Minibinder design against ferrous iron transport protein A

This site on ferrous iron transport protein A, from Alphaproteobacteria, posed a problem of mixed chemistry. Nonpolar side chains and glycine-containing loop and strand segments lay among several arginines, so a binder had to fit a surface that was partly greasy, partly bare backbone and partly charged.

Target sequence: MTMDVSLQDMKPGDSARVVGFAKGERDYRQRLLAMGLTPGAEFSVTRVAPMGDPVEITVRNFTLTLRKAEAAILRAKRT

Starting binder, a helical design of 74 residues: DDDTLRELRAILRAAERRFERNKGRLSPRDVRRFEQRLENYEIALKYARDDEDADDFRFILAVFYERLRRALAQ

In silico complex, binder last:
């Protein structure tokens, strides 16, 4: 049984699929959507800074760097 | 929310038609980029559950139209 995970609990090499976003936080949500992190998108964690912020992920064709606040609203399921 | 899903699908189809009408005016690289975006939006539509999700989808499409407009203006 797999629960949704926060990006902050993932390690380099882990892969997941976007399943949604935390409710509210419209500005952060829209920023992620504009970057291409849409529901159903697959990504992998490529780097996590020592403090857990920022987190670097790879989404098919490109790499994104997420700050703690952005990472916190992303809901995903490990793949 | 069948009515909401029908509305969102219609909006996506309208965006696809706008892209297809203008495809010949775009570079091959831009064509590939827009095609990938539309494919991703079809997938994203499957995750729309409530009004907040629908608003997010409308936002995604607004971003698409703005990028298409900019690409056509070059």
């Amino acid at each position: 049984m797999t629960m949704d995970v926060s990006l902050q609990d993932m390690k380099p090499g882990d892969s997941a699929r976007v399943v949604g976003f935390a409710k509210g936080e419209r500005d952060y949500r829209q920023r992620l959507l504009a970057m291409g992190l849409t529901p159903g998108a697959e990504f992998s964690v490529t780097r996590v800074a020592p403090m857990g912020d920022p987190v670097e992920i790879t989404v098919r064709n490109f790499t994104l760097t997420l700050r703690k606040a952005e990472a916190a609203i992303l809901r995903a399921k490990r793949t | 929310d069948d009515d909401t899903l029908r509305e969102l699908r219609a909006i996506l189809r309208a965006a696809e038609r706008r892209f297809e009408r203008n495809k010949g005016r775009l570079s091959p690289r831009d064509v590939r980029r827009f095609e990938q975006r539309l494919e991703n939006y079809e997938i994203a539509l499957k995750y729309a559950r409530d009004d907040e999700d629908a608003d997010d989808f409308r936002f995604i499409l607004a971003v698409f139209y703005e990028r298409l407009r900019r690409a056509l203006a070059q």

All structures and effects on binding came from computation, and none was measured. Each mutant was made from the best design so far, called the parent, and compared with it. Replacements always refer to the binder.

1. For predicted binding, I60V in helix 3 was inconsequential. Isoleucine had rested against target L33 and T38, whereas the shorter valine reached only L33, suggesting that the T38 contact was dispensable. The starting design remained the parent.

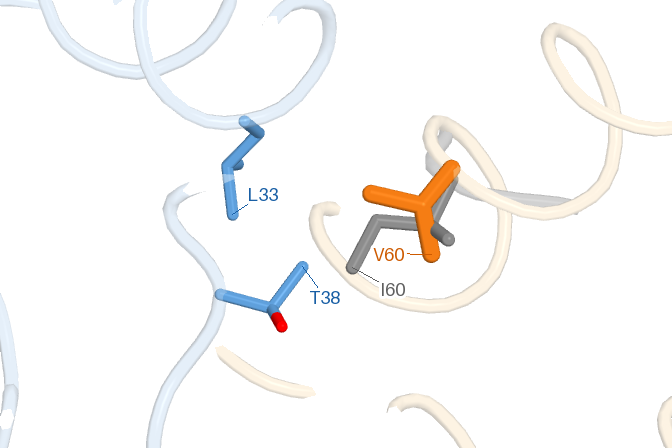
I60V beside target L33 and T38, with the old side chain gray, the new one orange and target residues blue. Here and below, any dashes link polar atoms that lie close in one sampled model; some don't hold up in repeat predictions, and the text doesn't count them.

2. With A44V, Y47H and R67S, the binder was predicted to fall far below the parent. In helix 2, A44 had touched target P39 and Y47 had covered V19, P39 and G40; in helix 3, R67 had hydrogen-bonded to the backbone of target A34. The mutant could not be placed reliably on the target, so no single replacement could be blamed, and all were dropped.

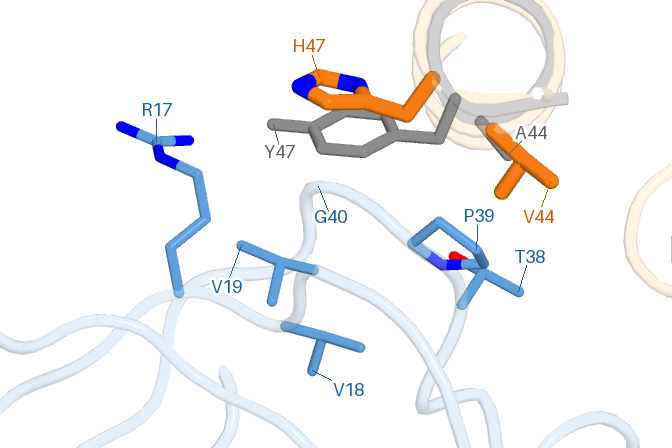
Y47H and A44V laid onto the parent's pose, with target R17, V18, V19, T38, P39 and G40.

3. N40L in helix 2 appeared to help modelled binding. Asparagine had only grazed target T38 and R60, but leucine settled against G36, A41, R60 and F62, probably sheltering this largely nonpolar patch from water. Binder R37 gained hydrogen bonds to the backbone of target A34 and M35, and binder V63 met A34, while binder Q36, A44 and Y47 each lost a contact. This mutant became the parent.

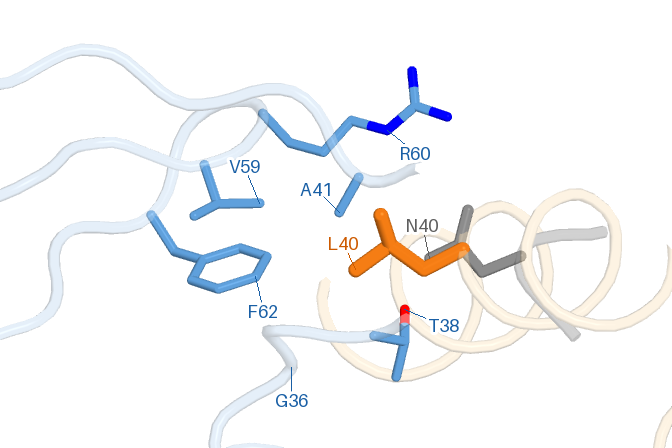
N40L among target G36, T38, A41, V59, R60 and F62.

4. The combination of R29Y, A48I and I60V was computed to be beneficial. Binder positions 29, in helix 2, and 48, in a loop, had no lasting target contact before or after, while V60 again kept target L33 and gave up T38. The contacts did not explain the gain. All three replacements were carried forward.

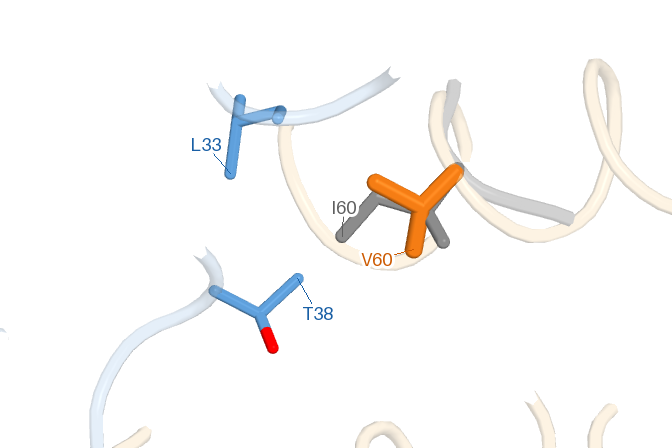
I60V with target L33 and T38.

5. The helix 2 mutant R32A, E35R and R37L underperformed the parent by a wide predicted margin. A32 met target F62 and position 35 stayed out of contact, while L37 lost the arginine's hydrogen bond to the backbone of target M35. The pose shifted, bringing binder T4, E7 and L8 onto the target, and binder E52 and D56 lost their salt bridges to target R29. That rearrangement may have caused the loss. The parent was kept.

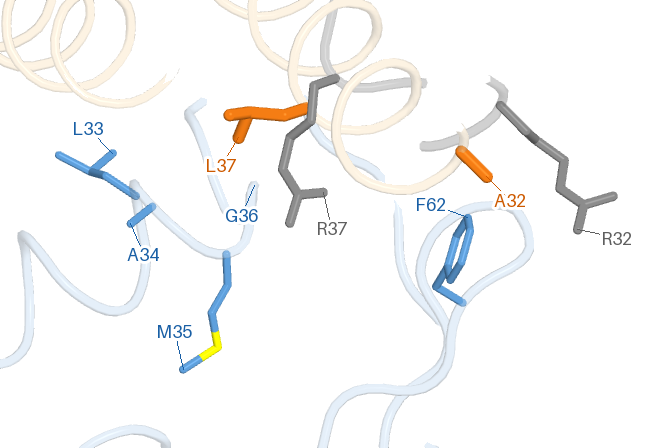
R37L and R32A near target L33, A34, M35, G36 and F62.

6. L40F seemed to hurt predicted binding. The parent's leucine contacted target G36, A41, V59, R60 and F62; phenylalanine lost G36 and F62, although binder E39 gained a salt bridge to target R60. The large, flat ring probably fitted this patch less well than a branched side chain. Leucine stayed.

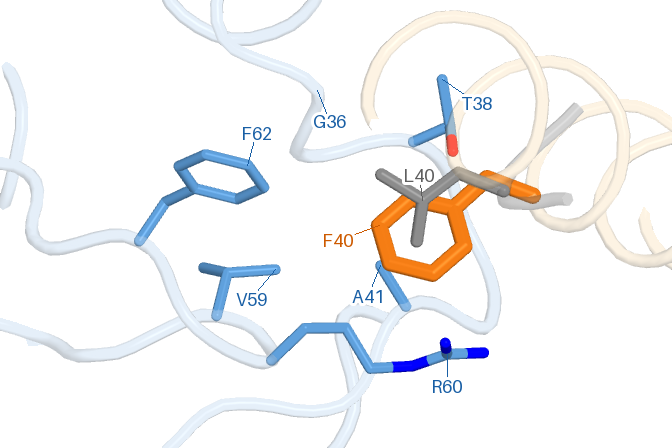
L40F among target G36, T38, A41, V59, R60 and F62.

7. For modelled binding, Q36R, F59W and V63A were together very harmful. In helix 2, R36 lay against target F62. In helix 3, W59 kept target Q30 but traded L33 for A34, and A63 lost the valine's contact with target A34. Poorer nonpolar cover of the target helix was a plausible cause, though no replacement was isolated. None was kept.

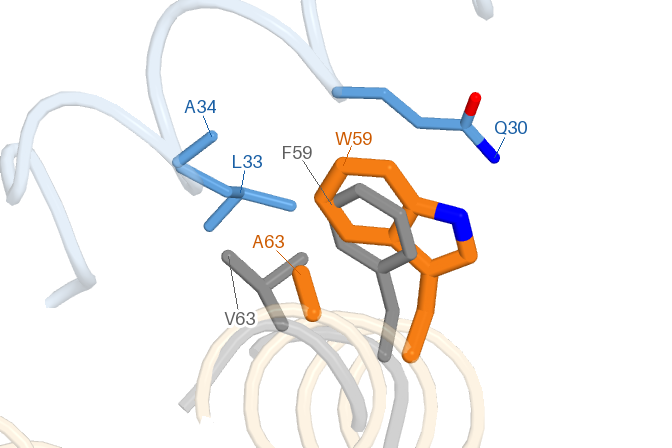
F59W and V63A beside target Q30, L33 and A34.

8. With Y65L, the binder was predicted to perform like the parent. Neither side chain at this helix 3 position made steady contact with the target, which was consistent with the result. Tyrosine was retained.

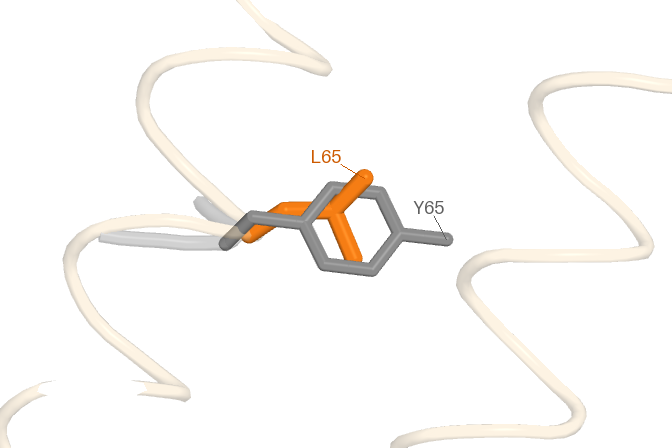
Y65L, with no target residue close enough to draw.

9. D50T looked binding-neutral in the calculations. This loop position had no persistent target contact in either parent or mutant. Binder R33 and R37 picked up contacts with target F62 and M35, respectively, without evident benefit, and the parent stood.

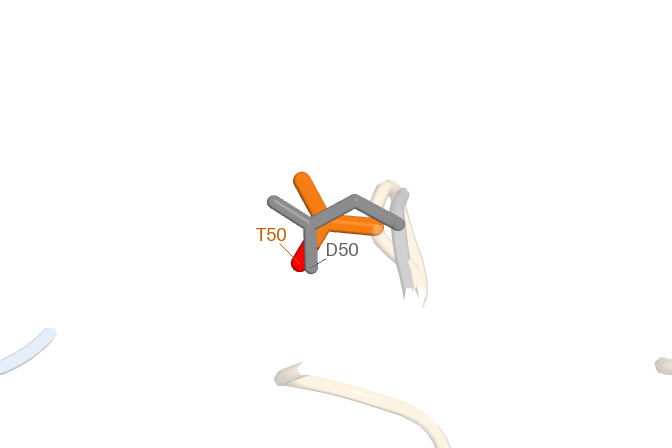
D50T, with no target residue within drawing range.

10. R37L alone was inconsequential for predicted binding. Leucine gave up the hydrogen bond to the backbone of target M35 and only brushed M35 and G36. Binder R33 took over that bond and, with binder Q36, leaned on target F62, perhaps compensating. R37L by itself therefore did not account for mutant 5. It was not adopted.

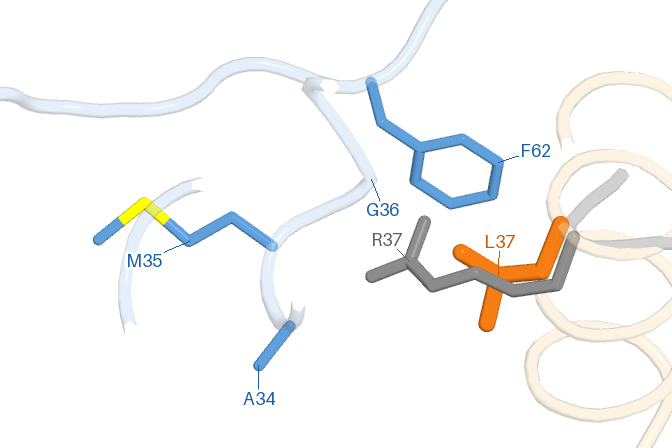
R37L near target A34, M35, G36 and F62.

11. The mutant carrying L40T, D56I and V60W fell far short of the parent in the predictions. It removed the leucine from the patch around target A41, deleted a salt bridge to target R29 and put a bulky ring where valine had met target L33. Any of these could have mattered, but no dependable pose emerged. The mutant was discarded.

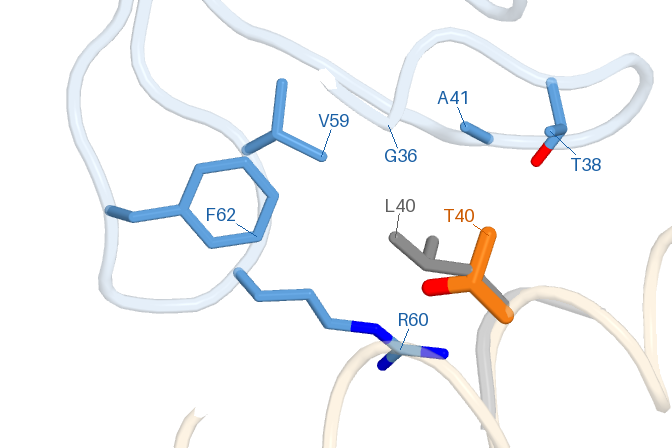
L40T laid onto the parent's pose, with target G36, T38, A41, V59, R60 and F62.

12. I43L, Y47S and E52M appeared to hurt computed binding severely. L43 still lay on target G40. S47 kept target P39 but lost the tyrosine's packing against R17 and G40 and its hydrogen bond to R17. M52 exchanged a salt bridge with target R29 for contacts with L33 and P39. New contacts here and elsewhere apparently could not make up for the lost ring, the lost charge or both. The parent was unchanged.

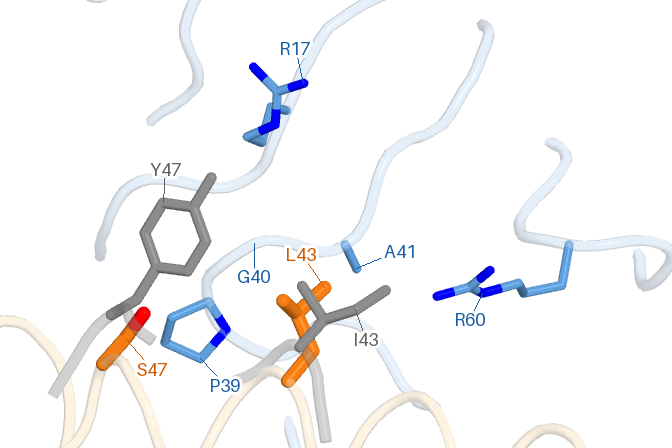
I43L and Y47S beside target R17, P39, G40, A41 and R60.

13. E52D in helix 3 made little difference to predicted binding. Glutamate had paired with target R29, and the shorter aspartate paired with target K23 instead. One salt bridge seemingly served as well as the other. E52 was retained.

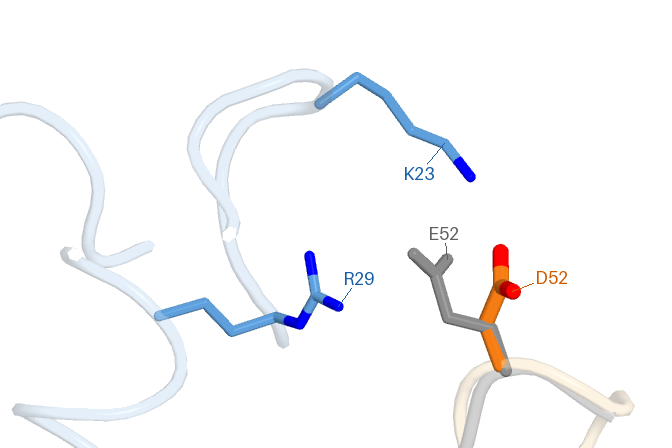
E52D with target K23 and R29.

14. With L40Q, the binder was modelled to underperform the parent. Glutamine only skimmed target G36 and T38, giving up the leucine's packing, and binder R37 lost its bond to the backbone of target M35. As with the original asparagine, a polar amide seemed poorly suited to this patch. Leucine again stayed.

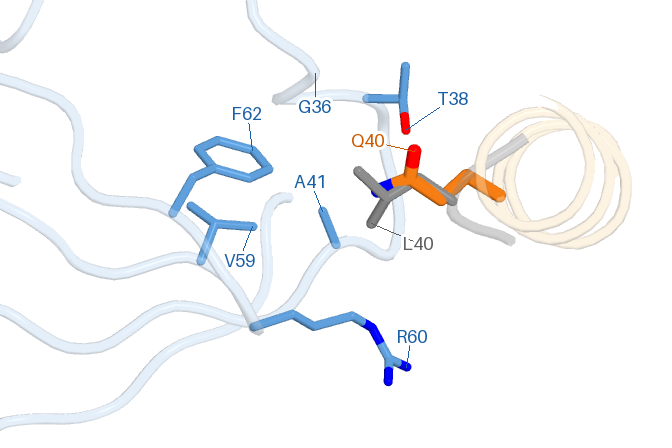
L40Q among target G36, T38, A41, V59, R60 and F62.

15. R32A, R37F and E39L, all in helix 2, seemed to help predicted binding. F37 lay across target M35 and G36 in place of the arginine's hydrogen bond. A32 just reached target F62, and L39, like the glutamate before it, hardly met target R60. Binder Y29, R33 and Q36 all gained packing against target F62. Broader nonpolar contact may have explained the gain, but credit belonged to the set, which became the parent.

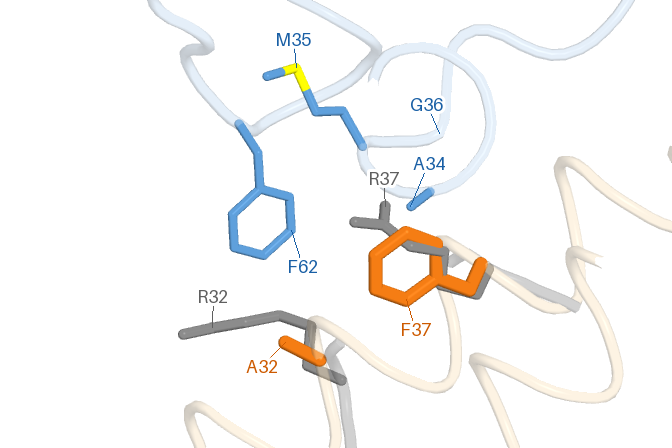
R37F and R32A near target A34, M35, G36 and F62.

16. For computed binding, Q36A, I43R and V63S were harmful. A36 kept target F62 but lost R60, and S63, like the parent's valine, only grazed target A34. R43 stayed on target G40, adding a hydrogen bond to its backbone and a salt bridge to E42. Binder Y29 and F59 lost target F62 and L33, respectively, so lost packing may have outweighed the new polar bonds. The set was dropped.

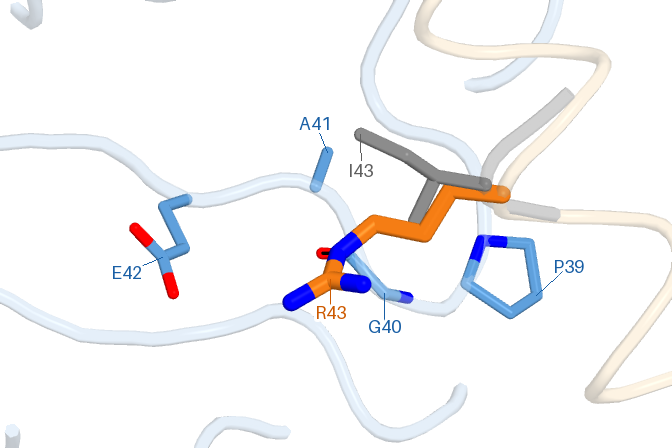
I43R beside target P39, G40, A41 and E42.

17. With R33K, E52R and D56S, the binder was predicted to trail far behind the parent. Binder R33 had rested on target F62, and both acids had formed salt bridges with target R29. Removing them and placing a positive charge near that arginine was a likely cause, but there was no trustworthy pose to support the idea. The parent was kept.

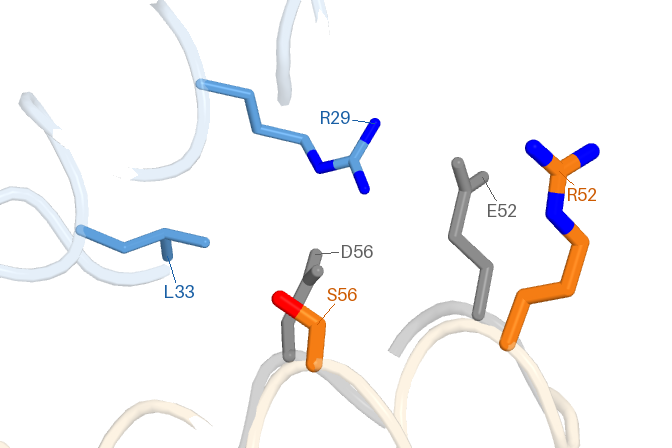
D56S and E52R laid onto the parent's pose, with target R29 and L33.

18. R67D appeared neutral for modelled binding. The hydrogen bond to the backbone of target A34 disappeared, and binder L40 lost target R60, while binder Q36 gained a bond to the backbone of target N61. The arginine's bond seemed expendable, but the replacement was not carried forward.

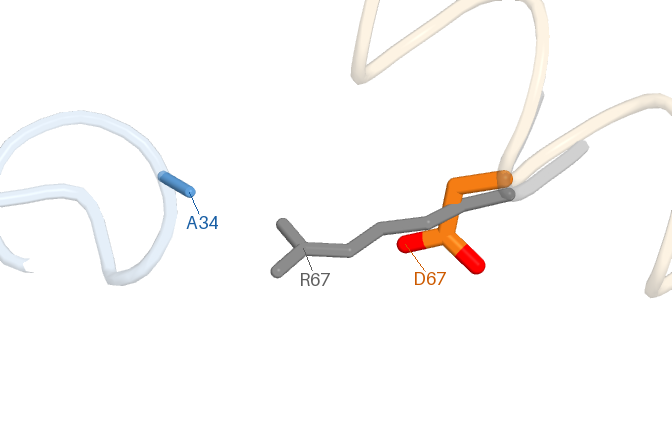
R67D with target A34.

19. R33F, Y41Q and I43F in helix 2 were predicted to be very harmful. F33 lost target F62, Q41 barely reached target T38 where tyrosine had packed, and F43 left target G40 for a glancing contact with P39. Binder F37 and L40 also lost target G36 and V59, respectively. Packing seemed to loosen along the helix, with no single cause isolated, and the mutant was discarded.

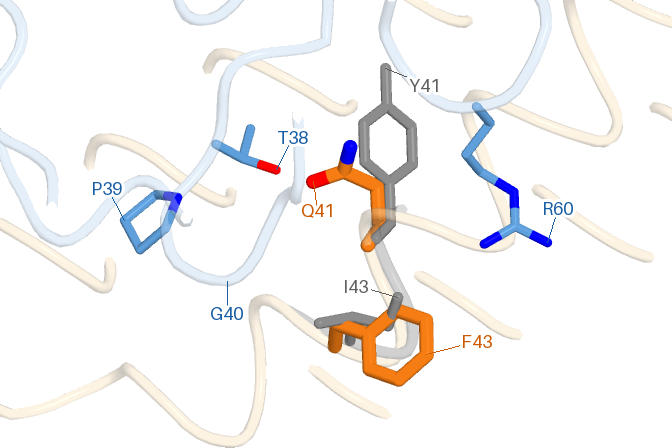
I43F and Y41Q beside target T38, P39, G40 and R60.

The best design overall was mutant 15, which carried R29Y, R32A, R37F, E39L, N40L, A48I and I60V. It was predicted to bind far better than the starting design, and its interface was modelled with confidence.

Final sequence: DDDTLRELRAILRAAERRFERNKGRLSPYDVARFEQFLLLYEIALKYIRDDEDADDFRFVLAVFYERLRRALAQ

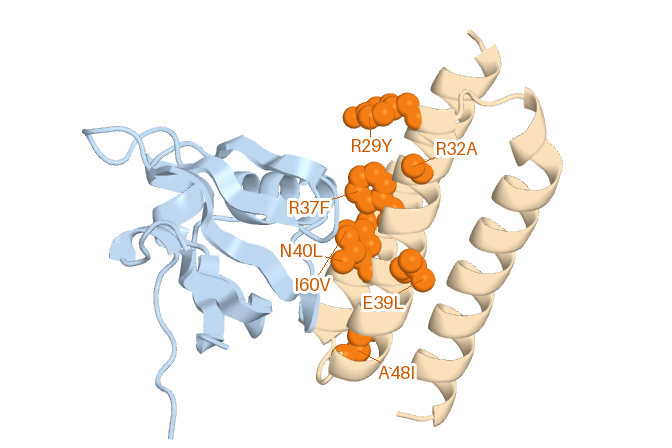
The final complex, with the target pale blue, the binder pale orange and side chains that differ from the start as orange spheres.

The predictions favored a largely nonpolar face on binder helix 2. The clearest preference was for leucine at position 40, against target G36, A41, V59 and R60, where it beat asparagine, glutamine and phenylalanine. Around it, binder F37 covered target M35 and G36, binder Y41, I43 and Y47 followed target T38 to G40, and binder Y29, R33 and Q36 gathered on target F62. Support for these surrounding side chains came only from combined replacements.

On helix 3, the predictions favored acids at positions 52 and 56 near target R29, with either glutamate or aspartate at 52. Target L33 was covered by binder F59 and by valine or isoleucine at position 60, while binder positions 50, 65 and 67 tolerated the replacements tried. The changes to avoid were an amide or a bulky ring at position 40 and, less certainly, combinations that removed Y47 or the helix 3 acids, or enlarged positions 43, 59 or 60.